Biochemist: The target is a C-type lysozyme inhibitor domain-containing protein from Ideonella.

Target sequence: MNRPLLWLALAGLSFAACSGVQASSARYHCEGGLVLQADLTPRAGRVLAGQTWWAVKRLREPAVRYRDDKKIVTLAMMGRRATWQEGNGPVLNCELVQPDFPHKF

Starting nanobody, numbered sequentially along the chain: DVQLVESGGGLVQAGGSLGLSCAASGTISSISYMGWYRQAPGKQREMVATSFDEDSFLYADSAKGRFTISRDNAKNTVYLQMNSLKPEDTAVYYCNYLGRDSNGRFKEYWGQGTQVTVSS

Here is the predicted structure of the unmutated complex.
Amino acid sequence: MNRPLLWLALAGLSFAACSGVQASSARYHCEGGLVLQADLTPRAGRVLAGQTWWAVKRLREPAVRYRDDKKIVTLAMMGRRATWQEGNGPVLNCELVQPDFPHKF
Amino acid sequence: DVQLVESGGGLVQAGGSLGLSCAASGTISSISYMGWYRQAPGKQREMVATSFDEDSFLYADSAKGRFTISRDNAKNTVYLQMNSLKPEDTAVYYCNYLGRDSNGRFKEYWGQGTQVTVSS
């Protein structure tokens, strides 16, 4: 009866560790001069693309991709590279910007 | 449009606890993120904690281990439990909501803020 709580506690610890370590903001510079500011966890996040915020969720697949609820935008992450697409527009190649100053924005 | 009502601020002794709540009403989108920012006098507003869904949370380093964000989706309400409070936690705490407006565009909404004062 109470042994699932121990199992869930280990799973919860994994989420807490990811959540605590994943106070991670990343900035990408993309083709065409677009700047992305991404605040991401393993399940969800938000992306400021230019002046527009997007609330996004991670897709349930091996690839690391995030999309909004209406599937208008896609952020795909591959190490230090990413791609960004809005609607049927071009897929923009993006590169992670090395932080100029840690967590000061 | 979305209205945010914050409550739970006040004066507390160092080492004490406070719980904040923020209820969102109006046109609530099916995907919405809610969180807490704070601003101390003479400082920039900073993120404290954000809830992306019921099990995805983002905490500032200053909040980890002491503060807990939680969310009641049925009430469109986000909570911040603050424990082991320190004088440097003194600030105006603002509720933040990100969701789609009536035109389907993502928009940020901010509460009026609630004062938290931690005395030594």
């Amino acid at each position: 009866m109470n042994r699932p709580l121990l199992w869930l506690a280990l799973a919860g610890l994994s989420f807490a560790a990811c959540s605590g370590v994943q106070a991670s903001s990343a900035r990408y510079h993309c083709e065409g001069g677009l700047v992305l500011q991404a605040d991401l966890t393993p399940r969800a996040g938000r992306v400021l693309a230019g002046q527009t915020w997007w609330a996004v969720k991670r897709l349930r697949e091996p690839a690391v991709r995030y999309r909004d609820d209406k599937k208008i935008v896609t952020l795909a992450m591959m190490g230090r590279r990413a791609t960004w697409q809005e609607g049927n527009g071009p897929v923009l190649n993006c590169e992670l910007v090395q932080p100029d100053f840690p967590h000061k924005f | 449009d979305v209205q945010l009502v914050e409550s739970g601020g006040g004066l507390v002794q160092a080492g004490g606890s406070l719980g904040l709540s923020c209820a969102a009403s109006g046109t609530i989108s099916s995907i919405s993120y809610m969180g807490w920012y704070r601003q101390a006098p003479g400082k920039q507003r900073e993120m404290v904690a954000t809830s992306f869904d019921e099990d995805s949370f983002l905490y500032a380093d200053s909040a980890k281990g002491r503060f807990t964000i939680s969310r009641d989706n049925a009430k469109n309400t986000v909570y911040l439990q603050m424990n082991s409070l320190k004088p440097e936690d003194t600030a105006v705490y603002y509720c933040n909501y990100l969701g789609r407006d009536s035109n389907g565009r993502f928009k940020e909404y901010w509460g009026q803020g609630t004062q938290v004062t931690v005395s030594s």

Structural biologist: All the structures and binding effects we discuss are computed predictions, not measurements.

Biochemist: What does p.Tyr33Arg do in the binder's CDR1?

Structural biologist: It is predicted to diminish binding greatly. Tyr33 lies against the target's Gly45, Arg46 and Ala55 and hydrogen-bonds to its backbone at Gly45 and Val56. The variant cannot be placed reliably, so repulsion between the new arginine and target Arg46 is only a possible explanation. The starting design remains the parent sequence, the best so far, on which each variant is built and against which it is judged.

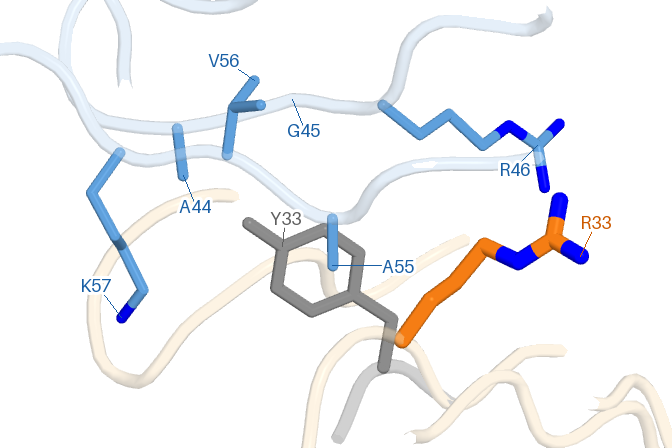
The p.Tyr33Arg substitution is overlaid on the parent pose near target Gly45, Arg46 and Ala55, with the old side chain gray, the new one orange and target residues blue. Dashes in these pictures mark polar contacts in a single prediction; some don't hold up in repeat predictions, and the text doesn't count them.

Biochemist: And p.Phe52Arg, in CDR2?

Structural biologist: Computed binding goes down. Phe52 covers the target's Thr41, Ala44 and Gly45, a small uncharged patch flanked by arginines. Another positive charge probably suits it poorly, though there is no dependable pose to confirm that.

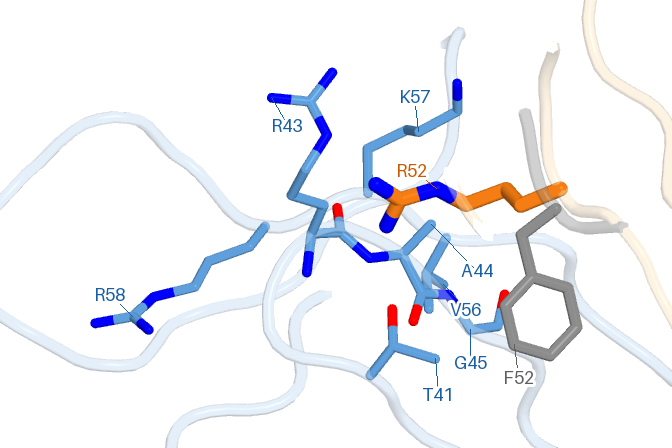
The p.Phe52Arg substitution is overlaid on the parent pose beside target Thr41, Arg43, Ala44 and Gly45.

Biochemist: How about p.Tyr59Trp, further along CDR2?

Structural biologist: Predicted binding is essentially unchanged. Tyr59 has no consistent partner, whereas tryptophan touches target Gln22 and hydrogen-bonds to it through the binder's backbone. These contacts bring no evident benefit, and tyrosine stays.

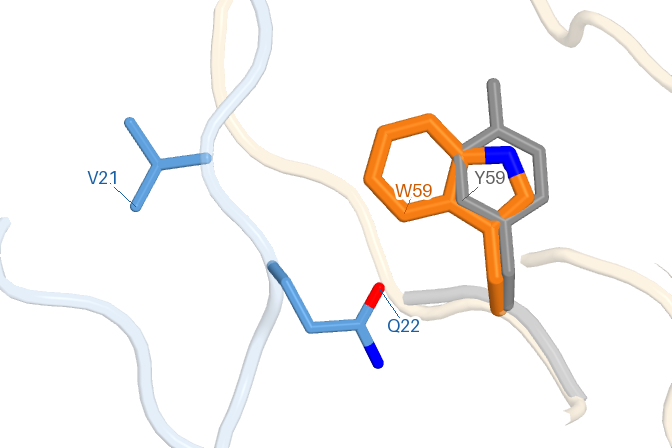
The p.Tyr59Trp substitution appears near target Val21 and Gln22, with the old binder overlaid on the new pose.

Biochemist: What happens with p.Tyr33Thr + p.Phe52Gly?

Structural biologist: Computed binding goes down sharply, and no reliable pose emerges. Both rings that cover the target around Gly45 are gone, and such small replacements probably cannot fill the space. Their separate effects are unknown.

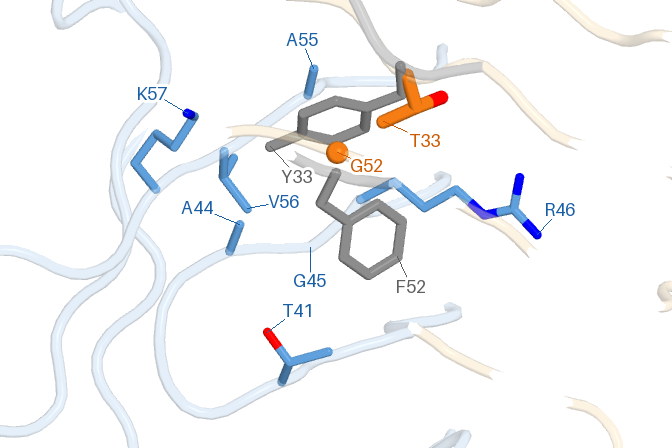
The p.Tyr33Thr + p.Phe52Gly variant is overlaid on the parent pose near target Thr41, Gly45, Arg46 and Ala55.

Biochemist: What about p.Phe52Leu + p.Asp55Glu, both in CDR2?

Structural biologist: The pair is predicted to boost binding, and both substitutions enter the parent sequence. The binder shifts, with Leu52 meeting target Asp39 and Arg46 in place of Thr41, Ala44 and Gly45. Asp55's salt bridge to target Arg43 gives way to glancing contacts from Glu55 to that arginine, Gly20 and Val21. Binder Tyr33 also stops resting on target Gly45. The smaller, still hydrophobic leucine may allow better seating, but neither substitution can be credited alone.

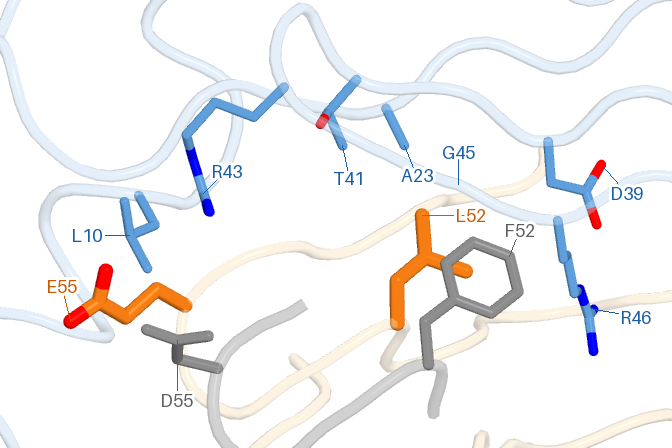
The p.Phe52Leu + p.Asp55Glu substitutions are shown with target Asp39, Thr41, Arg43 and Arg46.

Biochemist: In CDR3, what does p.Leu98Phe do?

Structural biologist: It is predicted to diminish binding severely. Leu98 sits against target Trp53, and with phenylalanine the binder's placement becomes uncertain. Both residues are hydrophobic, so I suspect the larger, rigid ring does not fit.

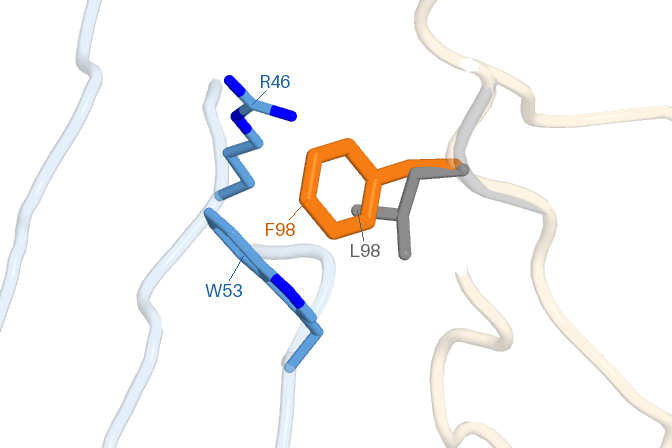
The p.Leu98Phe substitution is overlaid on the parent pose beside target Arg46 and Trp53.

Biochemist: And p.Phe106Met, in the same loop?

Structural biologist: Computed binding goes up markedly, so Met106 joins the parent sequence. Phe106 contacts target Trp53 and Ala55, while methionine settles against Trp54 in a shifted pose. Binder Ile31 gains contacts with target Val56, Lys57 and Asp69. In exchange, Tyr33 loses its hydrogen bond to the target's Gly45 backbone, and binder Leu58 leaves target Ser24 and Ser25. A flexible hydrophobic chain may follow this surface better than a ring, letting CDR1 draw closer.

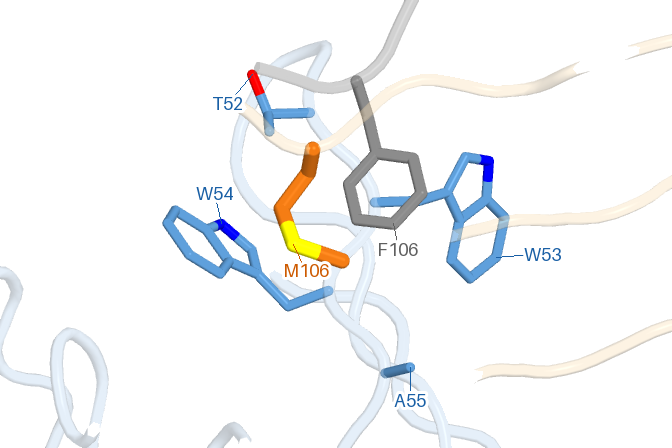
The p.Phe106Met substitution is shown with target Trp53, Trp54 and Ala55.

Biochemist: Back in CDR2, how does p.Thr50Gly fare?

Structural biologist: It is predicted to boost binding and is carried forward. Thr50 only grazes target Arg46, and glycine makes no lasting contact, so the benefit looks indirect. The binder's framework Tyr37 recovers a hydrogen bond to Arg46 seen in the starting design, perhaps because removing the threonine side chain makes room. Binder Arg100 gains packing against target Asp69, and Met106 reaches target Ala55 as Tyr33 leaves it.

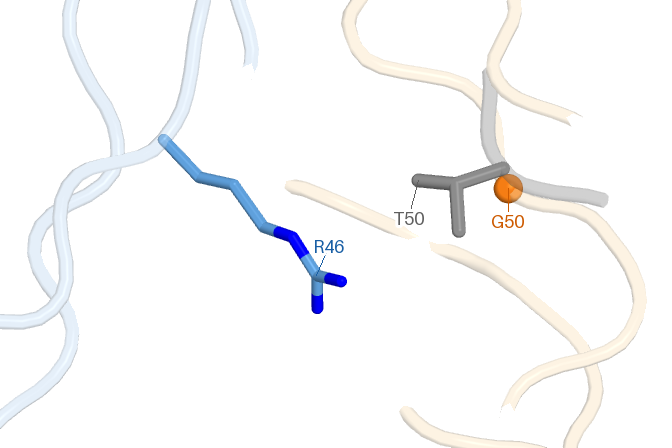
The p.Thr50Gly substitution is shown beside target Arg46.

Biochemist: What comes of p.Arg100Asn + p.Met106Tyr in CDR3?

Structural biologist: Computed binding goes down. Arg100 forms salt bridges with target Asp68 and Asp69, while neutral asparagine keeps only the contact with Lys70. Tyr106 retains methionine's contact with target Trp54, adds Trp53, and hydrogen-bonds to the backbone of Trp53 and Ala55. Binder Ser30 gains a backbone hydrogen bond to Asp69, but Leu98 loses target Ala55 and Glu108 loses target Trp53. The lost charge pairing may outweigh the new hydrogen bonds, although the two substitutions cannot be separated.

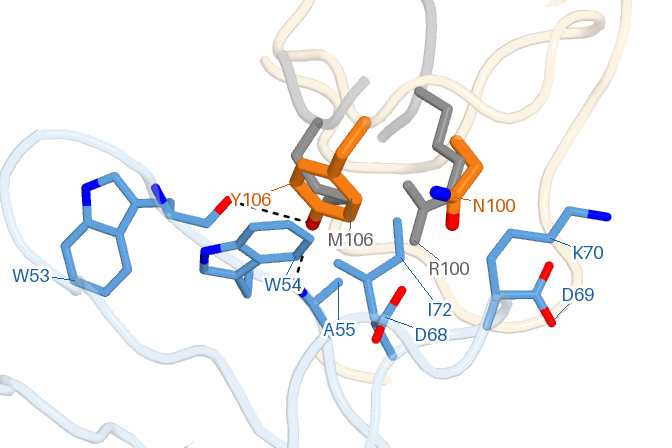
The p.Arg100Asn + p.Met106Tyr substitutions appear with target Trp53, Trp54, Ala55, Asp68, Asp69 and Lys70.

Biochemist: What does an acidic residue do in CDR1, with p.Tyr33Glu?

Structural biologist: It is predicted to diminish binding greatly. In this parent sequence Tyr33 leans on target Arg46, but glutamate touches target Ala55 instead of pairing with the arginine. Binder Ile31, Leu52 and Arg100 also lose packing against target Val56, Ala44 and Asp69, respectively. An opposite charge apparently cannot replace the ring's broad face.

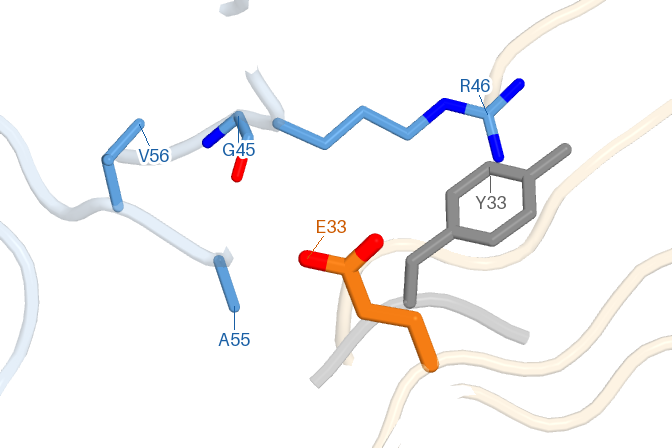
The p.Tyr33Glu substitution is shown with target Gly45, Arg46, Ala55 and Val56.

Biochemist: And a hydrophobic one, with p.Tyr33Leu?

Structural biologist: Again, computed binding goes down steeply. Leucine still touches target Arg46, and the only contact lost is between binder Glu108 and target Trp53. That hardly explains so large a drop, though an aromatic ring can interact with arginine's positive charge in a way leucine cannot.

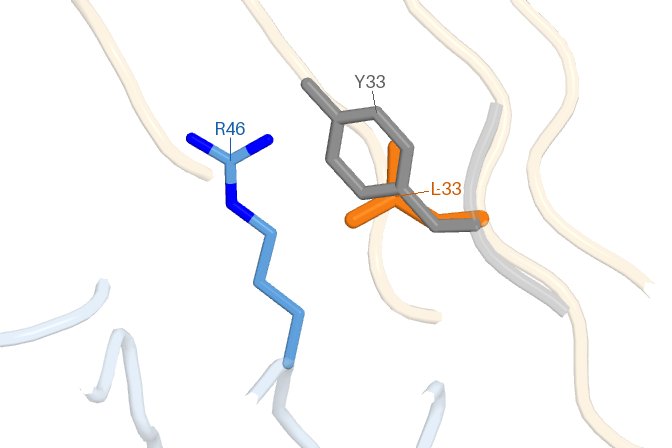
The p.Tyr33Leu substitution appears beside target Arg46.

Biochemist: How does p.Tyr33Ala + p.Tyr59Val compare with the parent sequence?

Structural biologist: Together they are predicted to diminish binding. Ala33 loses target Arg46 and merely brushes Ala55, while Val59 trades packing against target Gln22 for a hydrogen bond from its own backbone. Losing the ring at 33 is a plausible cost, but the contacts do not clearly explain why the drop is milder than with glutamate or leucine.

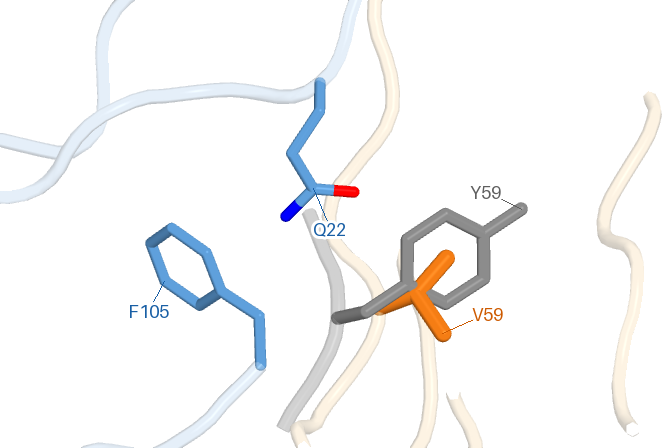
The p.Tyr59Val substitution is shown with target Gln22 and Phe105.

Biochemist: What is the effect of p.Asp53Gln in CDR2?

Structural biologist: Computed binding goes down. Asp53 forms a salt bridge with target Arg43 and touches Ala44, whereas neutral glutamine lies against target Lys57. Binder Glu54 picks up contacts with Arg43 and Ala44, including a backbone hydrogen bond to the arginine, but Leu52 loses Ala44 and Glu55 loses its packing on Arg43. The aspartate seems to hold this loop in register.

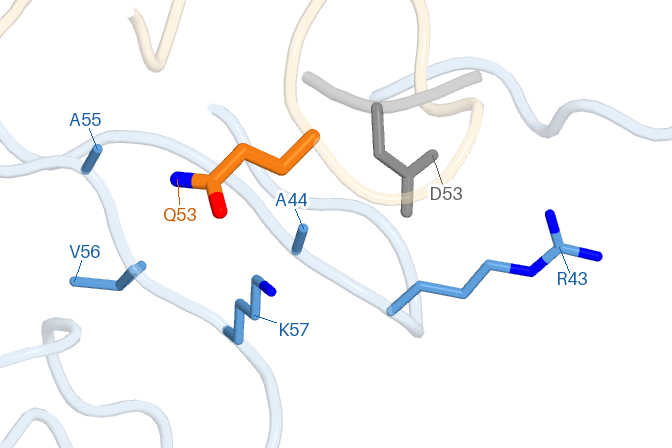
The p.Asp53Gln substitution appears with target Arg43, Ala44 and Lys57.

Biochemist: And p.Leu52Ile + p.Arg100Met?

Structural biologist: This variant is predicted to diminish binding substantially, and it has no trustworthy pose. Leu52 fits against target Ala44, Gly45 and Arg46, where isoleucine's branch near the backbone might sit awkwardly. Methionine cannot reproduce Arg100's salt bridges to target Asp68 and Asp69. Either substitution, or both, could be responsible.

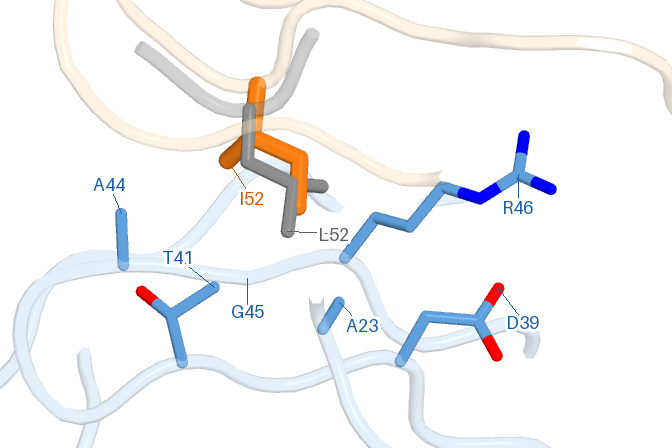
The p.Leu52Ile substitution is shown with target Ala44, Gly45 and Arg46.

Biochemist: What about p.Ser30Lys in CDR1?

Structural biologist: Computed binding holds roughly steady, and serine stays. Both residues only skim target Asp69. Lysine forms no salt bridge there, suggesting that a nearby opposite charge is not enough.

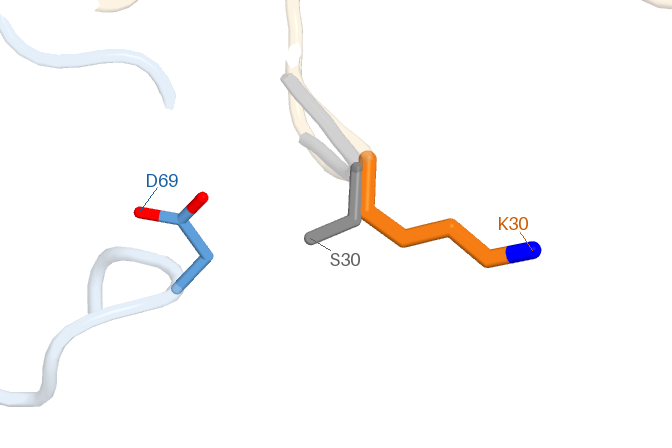
The p.Ser30Lys substitution appears beside target Asp69.

Biochemist: How does p.Ser56Glu in CDR2 turn out?

Structural biologist: It is predicted to diminish binding. Glutamate preserves serine's hydrogen bond and packing with target Thr41 and also reaches Arg43 and Ala44. However, binder Asp53 leaves those two residues for a salt bridge with target Lys57, and Glu55 stops resting on Arg43. The longer acidic side chain appears to displace its neighbors from useful contacts.

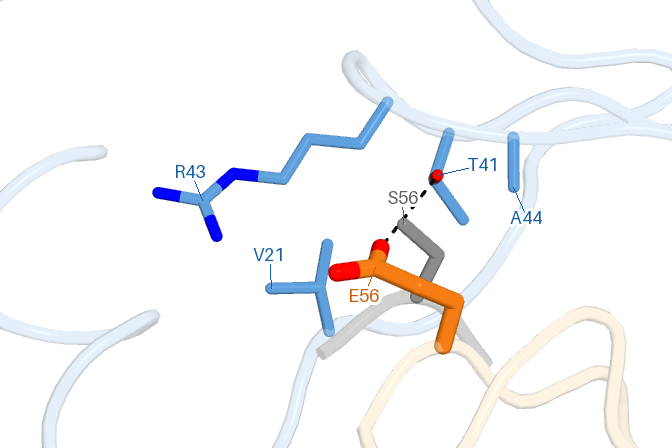
The p.Ser56Glu substitution is shown with target Thr41, Arg43 and Ala44.

Biochemist: What follows from p.Tyr59Asp + p.Glu108Asp, in CDR2 and CDR3?

Structural biologist: Computed binding goes down a long way. Tyr59 now rests against target Gln22 and Glu108 against target Trp53, and the short aspartates scarcely reach either partner. Lost reach is a reasonable explanation, though I cannot divide the cost between the two sites.

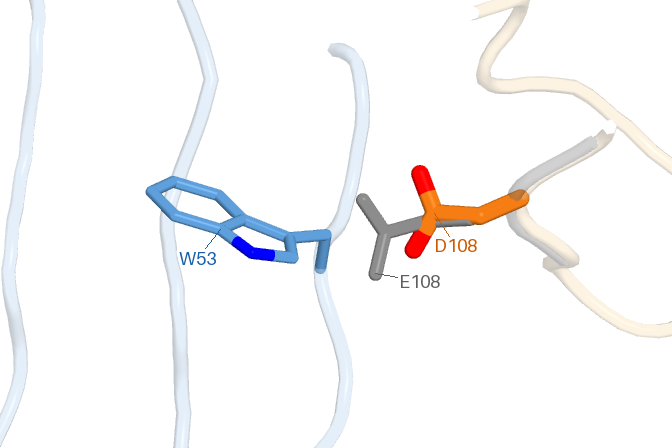
The p.Glu108Asp substitution appears beside target Trp53.

Biochemist: And p.Ser56Val + p.Tyr59His?

Structural biologist: They are predicted to diminish binding greatly, leaving the pose unresolved. Valine lacks a hydroxyl to hydrogen-bond with Ser56's partner, target Thr41, and histidine offers target Gln22 a smaller, more polar ring. Either could matter, but both explanations are tentative.

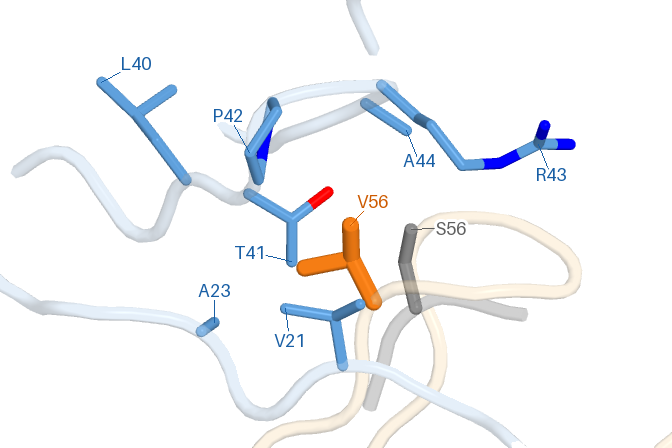
The p.Ser56Val substitution is overlaid on the parent pose near target Thr41, Arg43 and Ala44.

Biochemist: Which design comes out best overall?

Structural biologist: The one carrying p.Thr50Gly + p.Phe52Leu + p.Asp55Glu + p.Phe106Met. Its computed binding is far above the starting design's, and its interface is modelled with confidence.

Final sequence: DVQLVESGGGLVQAGGSLGLSCAASGTISSISYMGWYRQAPGKQREMVAGSLDEESFLYADSAKGRFTISRDNAKNTVYLQMNSLKPEDTAVYYCNYLGRDSNGRMKEYWGQGTQVTVSS

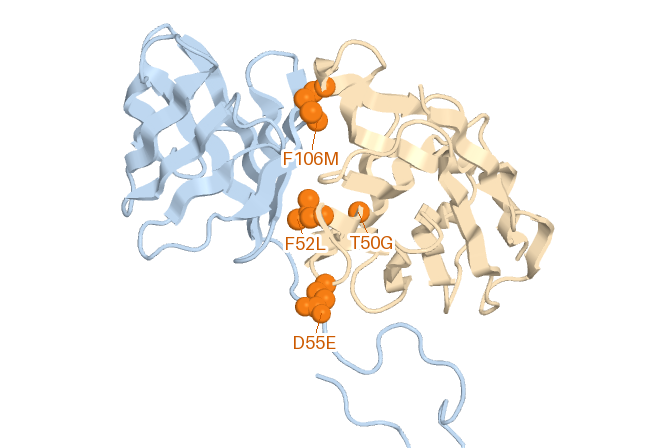
The whole final complex shows the target in pale blue, the binder in pale orange and the side chains that differ from the start as orange spheres.

Biochemist: So what does this target want from a binder?

Structural biologist: The predictions favor surrounding target Arg46 with an aromatic Tyr33, a hydrogen-bonding Tyr37 and a compact hydrophobic Leu52, with glycine at 50 apparently leaving room. They favor well-placed charge pairs, with acidic Asp53 and Glu55 meeting target Arg43 in the final model, and basic Arg100 meeting target Asp68 and Asp69. Small, polar Ser56 suits target Thr41.

Along the target's strand from Trp53 to Lys57, they favor aliphatic Ile31 and Leu98, flexible Met106 and the reach of Glu108. The binder's Phe57, Leu58 and Tyr59 line the target's Gly20 to Ala23 loop, helped by backbone hydrogen bonds.

The predictions tolerate lysine at 30 and, in the starting design, tryptophan at 59, without gain. They argue against replacing Tyr33 with a nonaromatic residue, putting arginine at 52 or phenylalanine at 98 or 106, and disturbing the Arg43 pairing with glutamine at 53 or glutamate at 56. Removing Arg100 or shortening residues 59 and 108 also looks unfavorable, although that evidence comes only from paired substitutions.